A helical minibinder against a putative pterin-4-alpha-carbinolamine dehydratase

A lone tryptophan on a strand marked the site studied here, beside a helix bearing two phenylalanines and loops carrying aspartates and a tyrosine. The target was a putative pterin-4-alpha-carbinolamine dehydratase from Pseudomonadota, and an 83-residue minibinder faced it with two helices.

Target sequence: MIHKLTSEERATQIAALHGWQAATGRDAIQRQFKFADFNEAFGFMTRVAIKAQEMDHHPEWFNVYDKVEITLSTHEANGVTERDIRLAAFIDSITA

Starting binder: DELEEEIEKIEEEFEEEIEDAIKLFFKAMDELLDAIKKKKGKDAKPSEDDLEFMSMFKENFLKNLGYIYKNHEKKKAKAKAKN

The predicted pose of the binder on its target:
Amino acid sequence: MIHKLTSEERATQIAALHGWQAATGRDAIQRQFKFADFNEAFGFMTRVAIKAQEMDHHPEWFNVYDKVEITLSTHEANGVTERDIRLAAFIDSITA
Amino acid sequence: DELEEEIEKIEEEFEEEIEDAIKLFFKAMDELLDAIKKKKGKDAKPSEDDLEFMSMFKENFLKNLGYIYKNHEKKKAKAKAKN
Repeated sequence: MIHKLTSEERATQIAALHGWQAATGRDAIQRQFKFADFNEAFGFMTRVAIKAQEMDHHPEWFNVYDKVEITLSTHEANGVTERDIRLAAFIDSITA
Repeated sequence: DELEEEIEKIEEEFEEEIEDAIKLFFKAMDELLDAIKKKKGKDAKPSEDDLEFMSMFKENFLKNLGYIYKNHEKKKAKAKAKN
């Protein structure tokens, strides 16, 4: 059974990541991205989607042309878990 | 004539952006299916959750084809306004 992180664990893990922040009003982490155009944003989203499929753990996201916002949380745990942190770390690794 | 050349360039850029986006989309759908097969076995079929995720990804792509079009229409309108 997967367990959601405590507030202290979440804060520690967010600090170790690049550009992620706690979402307002819910137990989730968020990051915004901007790309040169839609094709760059879509390529990025594709790489994230492939990893999400491999992990069987999918992001909540919003994309308008060159902008992407990703929100990570684990529905079953009603909060941020290590799965969210792993996906966030992967996303950091493919964003320079 | 300078306006006509600018409009033609914008239209060419639009066509290239759309063509590239479509290529990326088909490649992405193939890669997502491959990821499912890698995790579940080469003969495995996508689950309902897999199909729902792929459908949402497709719907986002189709929405953004509209944004590409609107963006290039705005560029053409701006070019004409400089007349």

All structures and effects on binding came from computation, not experiment. Each variant was built on and compared with the baseline, the best design up to that point. Substitutions always refer to the binder.

Variant 1. F61→L replaced a helix 2 ring that lay against the target's F38 and F42. Predicted engagement of the target waned sharply, and the change was dropped. Leucine kept F38 but lost F42, as did the binder's A28. The smaller side chain probably could not span both target rings.

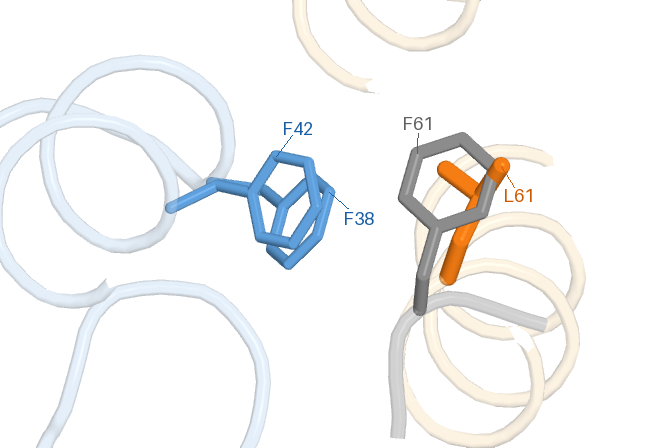
F61→L beside the target's F38 and F42, with the old side chain gray, the new one orange and target residues blue. Here and below, any dashes link polar atoms that lie close in one sampled model; a bond that most other predictions lack is treated as absent in the text.

Variant 2. Y67→T altered a helix 2 tyrosine resting on the target's V64 and Y65. The change greatly decreased predicted affinity and was not kept. No reliable complex emerged; a short, branched threonine presumably covered less surface and suited the helix less well.

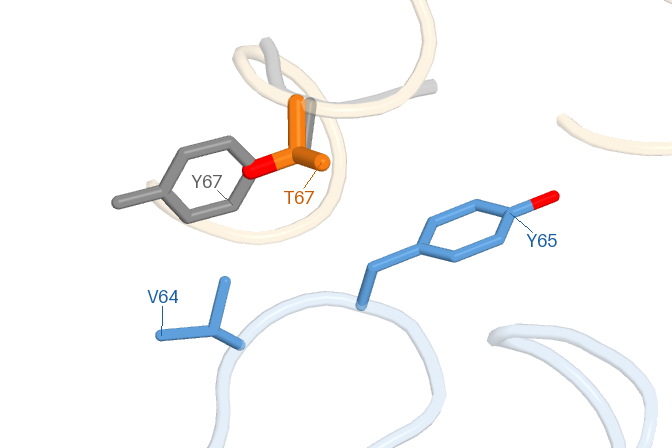
Y67→T overlaid on the baseline complex, with the target's V64 and Y65.

Variant 3. E17→G removed a helix 1 glutamate that lay against and hydrogen-bonded to the target's Y65, near the like-charged D37, while its backbone bonded to the target's N39. Predicted affinity was far lower, so the baseline stood. Glycine only grazed that asparagine, and the binder's A21 lost the target's F38. Losing the hold on Y65 apparently outweighed any relief from charge repulsion.

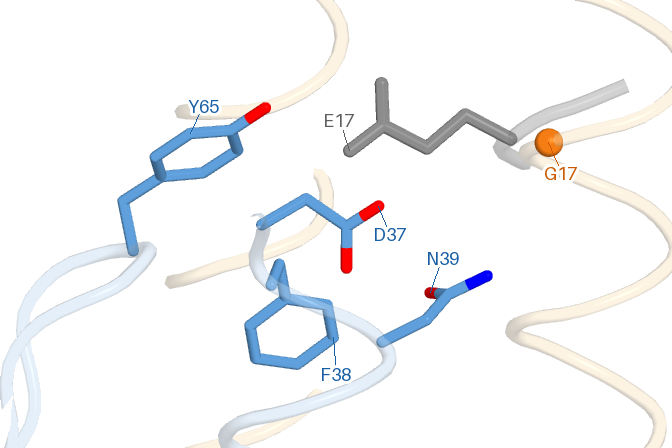
E17→G with the target's D37, F38, N39 and Y65.

Variant 4. N71→H changed a helix 2 residue that only brushed the target's Y65. This improved predicted affinity and became the baseline. Histidine settled against the tyrosine, plausibly because its ring offered a broader face. Elsewhere, the binder's D50 no longer sat close to the target's like-charged D56.

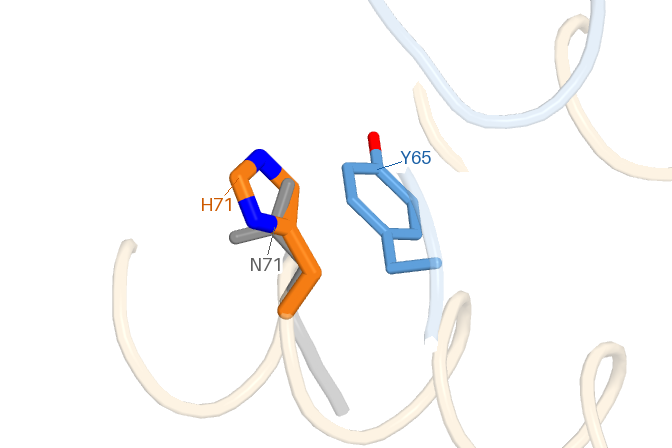
N71→H with the target's Y65.

Variant 5. A28→Y, L32→I, F53→D and F57→K came together. On the target, the alanine had touched F42 and T46, the leucine A49 and I50, the first phenylalanine A49, H58 and W61, and the second F42, M45, T46, A49 and W61. Modelled engagement fell steeply, and the set was discarded. No dependable complex was found. Placing charges on a largely nonpolar surface was a likely cause, though no substitution was isolated.

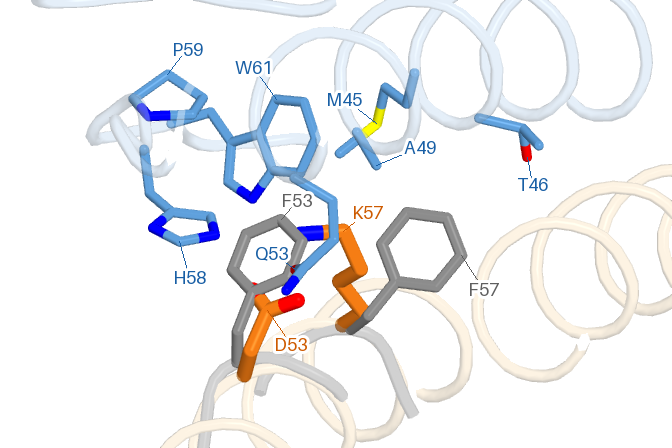
F57→K and F53→D overlaid on the baseline complex, with the target's M45, T46, A49, Q53, H58, P59 and W61.

Variant 6. L24→Y, E31→Q, I36→L and N64→V were combined. The first three positions had met the target's N39 and F42, its I50, and its Q53, respectively. The binder's N64 had touched the target's F38 and hydrogen-bonded to its N63 and the backbone of N63 and Y65. Together the changes greatly decreased expected affinity and were set aside. The binder could not be placed with confidence. Valine's side chain cannot form hydrogen bonds, but the other substitutions may also have mattered.

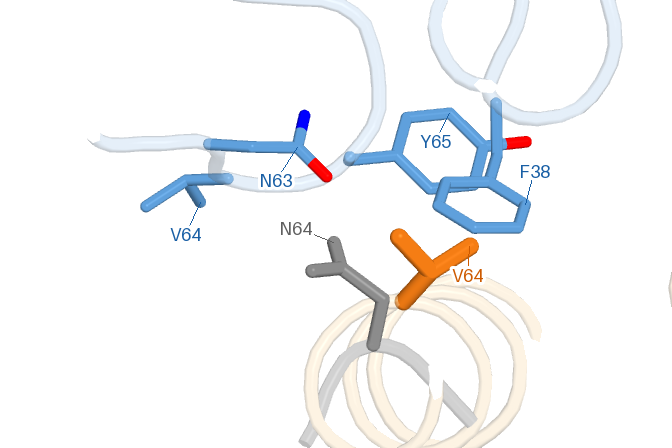
N64→V overlaid on the baseline complex, with the target's F38, N63, V64 and Y65.

Variant 7. A21→G removed a helix 1 methyl group that touched the target's F38. Predicted affinity was similar, and the baseline stayed. Glycine skimmed the target's N39, to which the backbone of the binder's E17 gained a hydrogen bond. The methyl contact seemed dispensable, or was compensated.

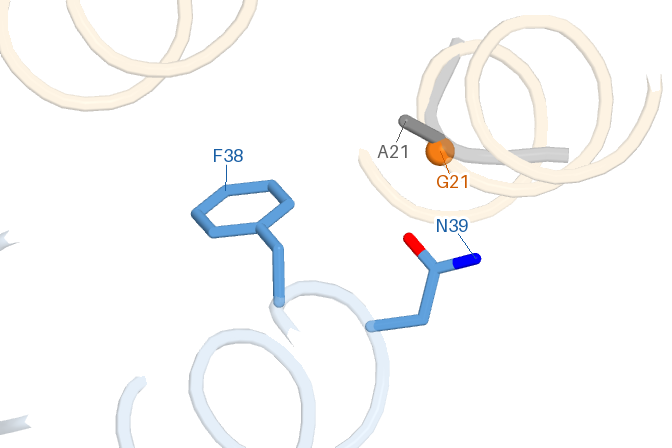
A21→G with the target's F38 and N39.

Variant 8. D20→S, D50→H, F57→V and N64→I were made at once. The aspartates had, respectively, grazed the target's N39 and hydrogen-bonded to its Q53. The binder's F57 had covered the target's surface from F42 to W61, and its N64 had bonded to the target's N63 and Y65. The combination severely weakened predicted affinity and was rejected. No credible arrangement resulted. Losing both a large ring and a hydrogen-bonding amide could explain this, although their shares remained unknown.

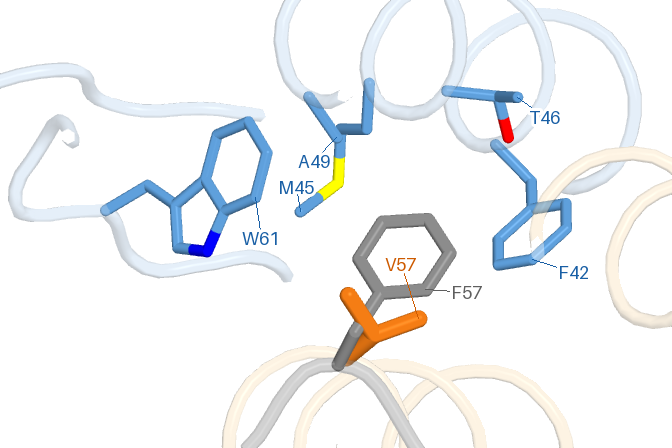
F57→V overlaid on the baseline complex, with the target's F42, M45, T46, A49 and W61.

Variant 9. F53→M exchanged the helix 2 ring lying against the target's A49, H58 and W61. Computed engagement waned drastically, so phenylalanine stayed. The complex could not be modelled reliably. Since methionine is also nonpolar, the spot probably needed a flat, rigid ring as well as hydrophobicity.

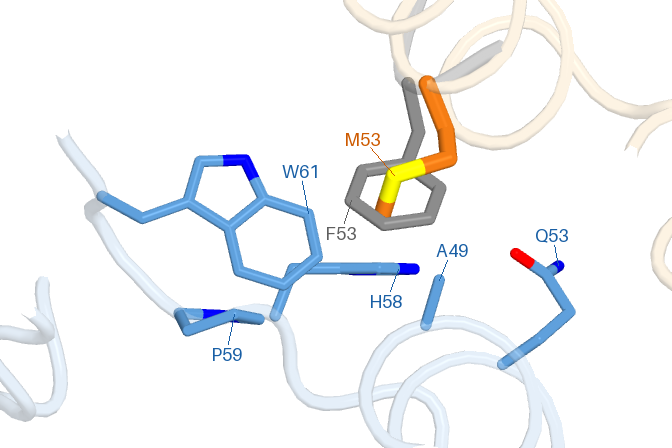
F53→M overlaid on the baseline complex, with the target's A49, Q53, H58, P59 and W61.

Variant 10. H71→L replaced the histidine resting on the target's Y65. The change decreased predicted affinity and was not adopted. Leucine still touched the tyrosine, but the binder's E17 no longer lay against it, while the binder's K63 gained a hydrogen bond to the target's N63 backbone. Histidine's advantage over both asparagine and leucine suggested that a ring suited this position.

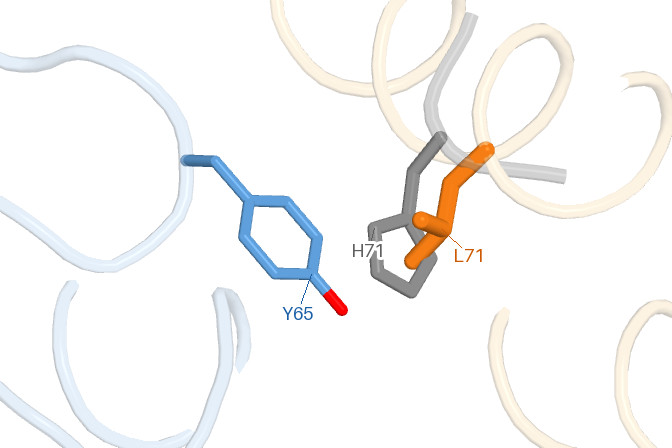
H71→L with the target's Y65.

Variant 11. E17→D shortened the glutamate that touched and hydrogen-bonded to the target's Y65. Expected affinity was lower, and glutamate was retained. Aspartate made no lasting contact with the target. The charge was unchanged, so, as with glycine, the missing property was probably reach.

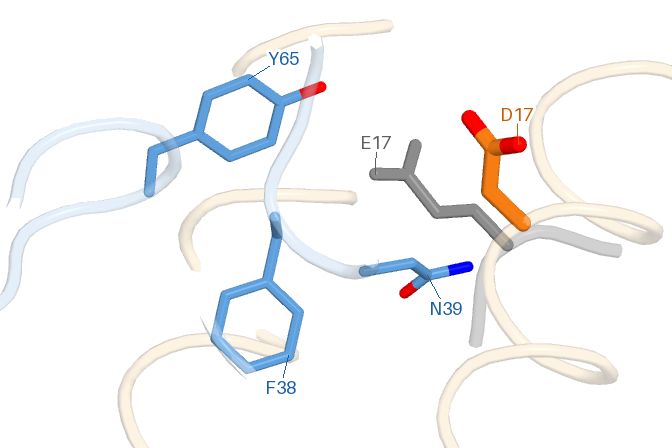
E17→D with the target's F38, N39 and Y65.

Variant 12. F53→S put a small polar residue in place of the ring against the target's A49, H58 and W61. This greatly weakened modelled affinity and was dropped. Serine made only glancing contact with the target's Q53 and H58. Like the methionine result, this pointed to a need for an aromatic face beside the tryptophan.

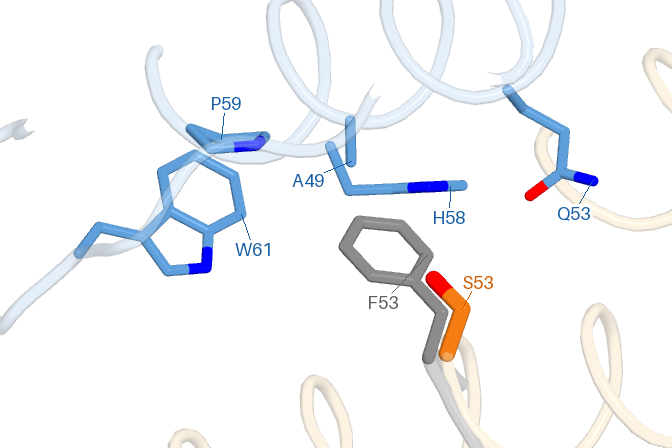
F53→S with the target's A49, Q53, H58, P59 and W61.

Variant 13. K39→R on helix 1 was paired with D49→K on helix 2. The original lysine had hydrogen-bonded to the target's E54 backbone, while the aspartate had no stable contact. Predicted engagement intensified, and both entered the baseline. Each new side chain formed a salt bridge with the target's D56. Arginine also bonded to the target's Q53 backbone, while the new lysine bonded to the D56 backbone and lay against H58. Elsewhere, the binder's K38 paired with the target's E54 and its F53 reached the target's Q53, although its D50 lost a hydrogen bond to Q53 and again approached D56. Positive charge probably complemented this acidic edge, but neither substitution was tested alone.

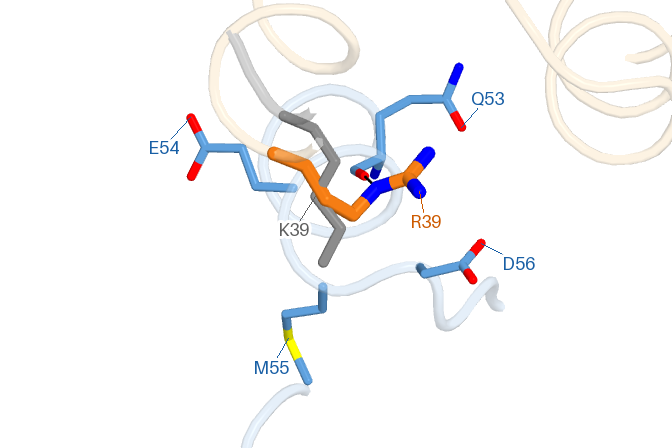
K39→R with the target's Q53, E54, M55 and D56.

Variant 14. D20→N, A21→G, L24→M and D34→N all lay on helix 1. On the target, the first had brushed N39, the second touched F38, the third met N39 and F42, and the last had no consistent partner. The changes increased predicted affinity and were all carried forward. Methionine kept leucine's partners, glycine skimmed the target's N39 and F42, and the asparagines added no contacts. The binder's E17 gained a hydrogen bond to the target's F38 backbone, while its Y67 lost the target's Y65. These shifts did not clearly explain the gain, though reduced negative charge or a better fit may have helped.

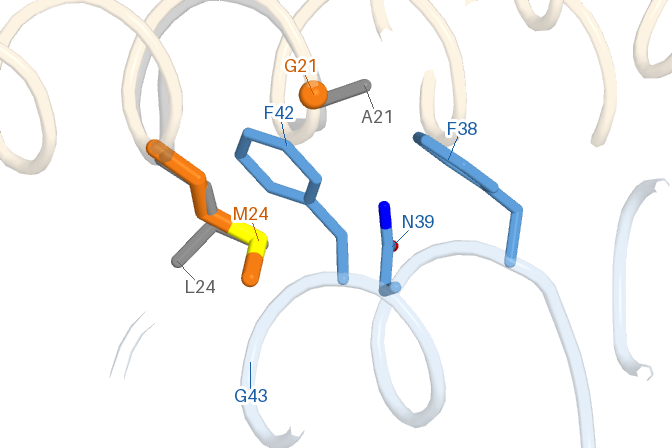
L24→M and A21→G with the target's F38, N39, F42 and G43.

Variant 15. L32→T, M54→L, Y67→M and H71→L came as a group. The old residues had, in order, lain against the target's A49, I50 and Q53, grazed its Q53, touched its V64, and rested on its Y65. Computed affinity was far lower, and the baseline held. No trustworthy complex was obtained. H71→L had already been unfavorable alone, and a polar threonine at position 32 and the lost ring at 67 may have compounded that.

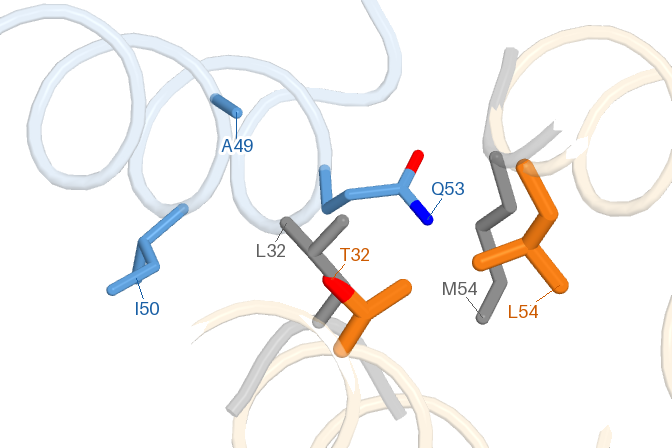
L32→T and M54→L overlaid on the baseline complex, with the target's A49, I50 and Q53.

Variant 16. E6→D and I18→V shortened helix 1 residues that had no persistent target contact. The pair left predicted affinity about as it was and was not kept. Neither replacement engaged the target, as was reasonable for conservative changes outside the interface.

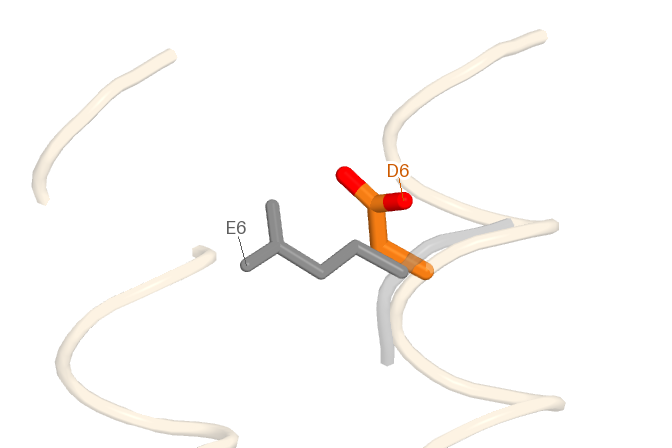
E6→D, with no target residue near enough to be drawn.

The best design was variant 14, carrying D20→N, A21→G, L24→M, D34→N, K39→R, D49→K and N71→H. It had a confidently modelled interface and was predicted to bind far better than the starting design.

Final binder: DELEEEIEKIEEEFEEEIENGIKMFFKAMDELLNAIKKRKGKDAKPSEKDLEFMSMFKENFLKNLGYIYKHHEKKKAKAKAKN

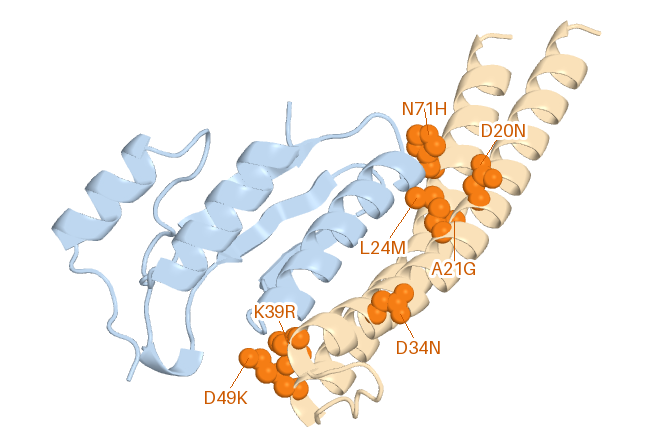
The whole final complex, with the target pale blue, the binder pale orange and side chains that differ from the start as orange spheres.

Overall, the predictions favored an aromatic core, with binder F53 beside the target's H58 and W61 and binder F61 across its F38 and F42. Binder F57 lay between them and N64 supplied hydrogen bonds to the target's N63 and Y65, though both were changed only in groups. Around the target's V64 and Y65, the models preferred tyrosine at binder position 67, histidine at 71 and the full reach of glutamate at 17. Near the target's D56, they favored long, positive side chains at 39 and 49, tested as a pair, while position 21 tolerated glycine. The changes to avoid, by these predictions, were replacing interface rings with smaller or nonaromatic side chains, shortening E17 and, more tentatively, putting charges into the nonpolar core.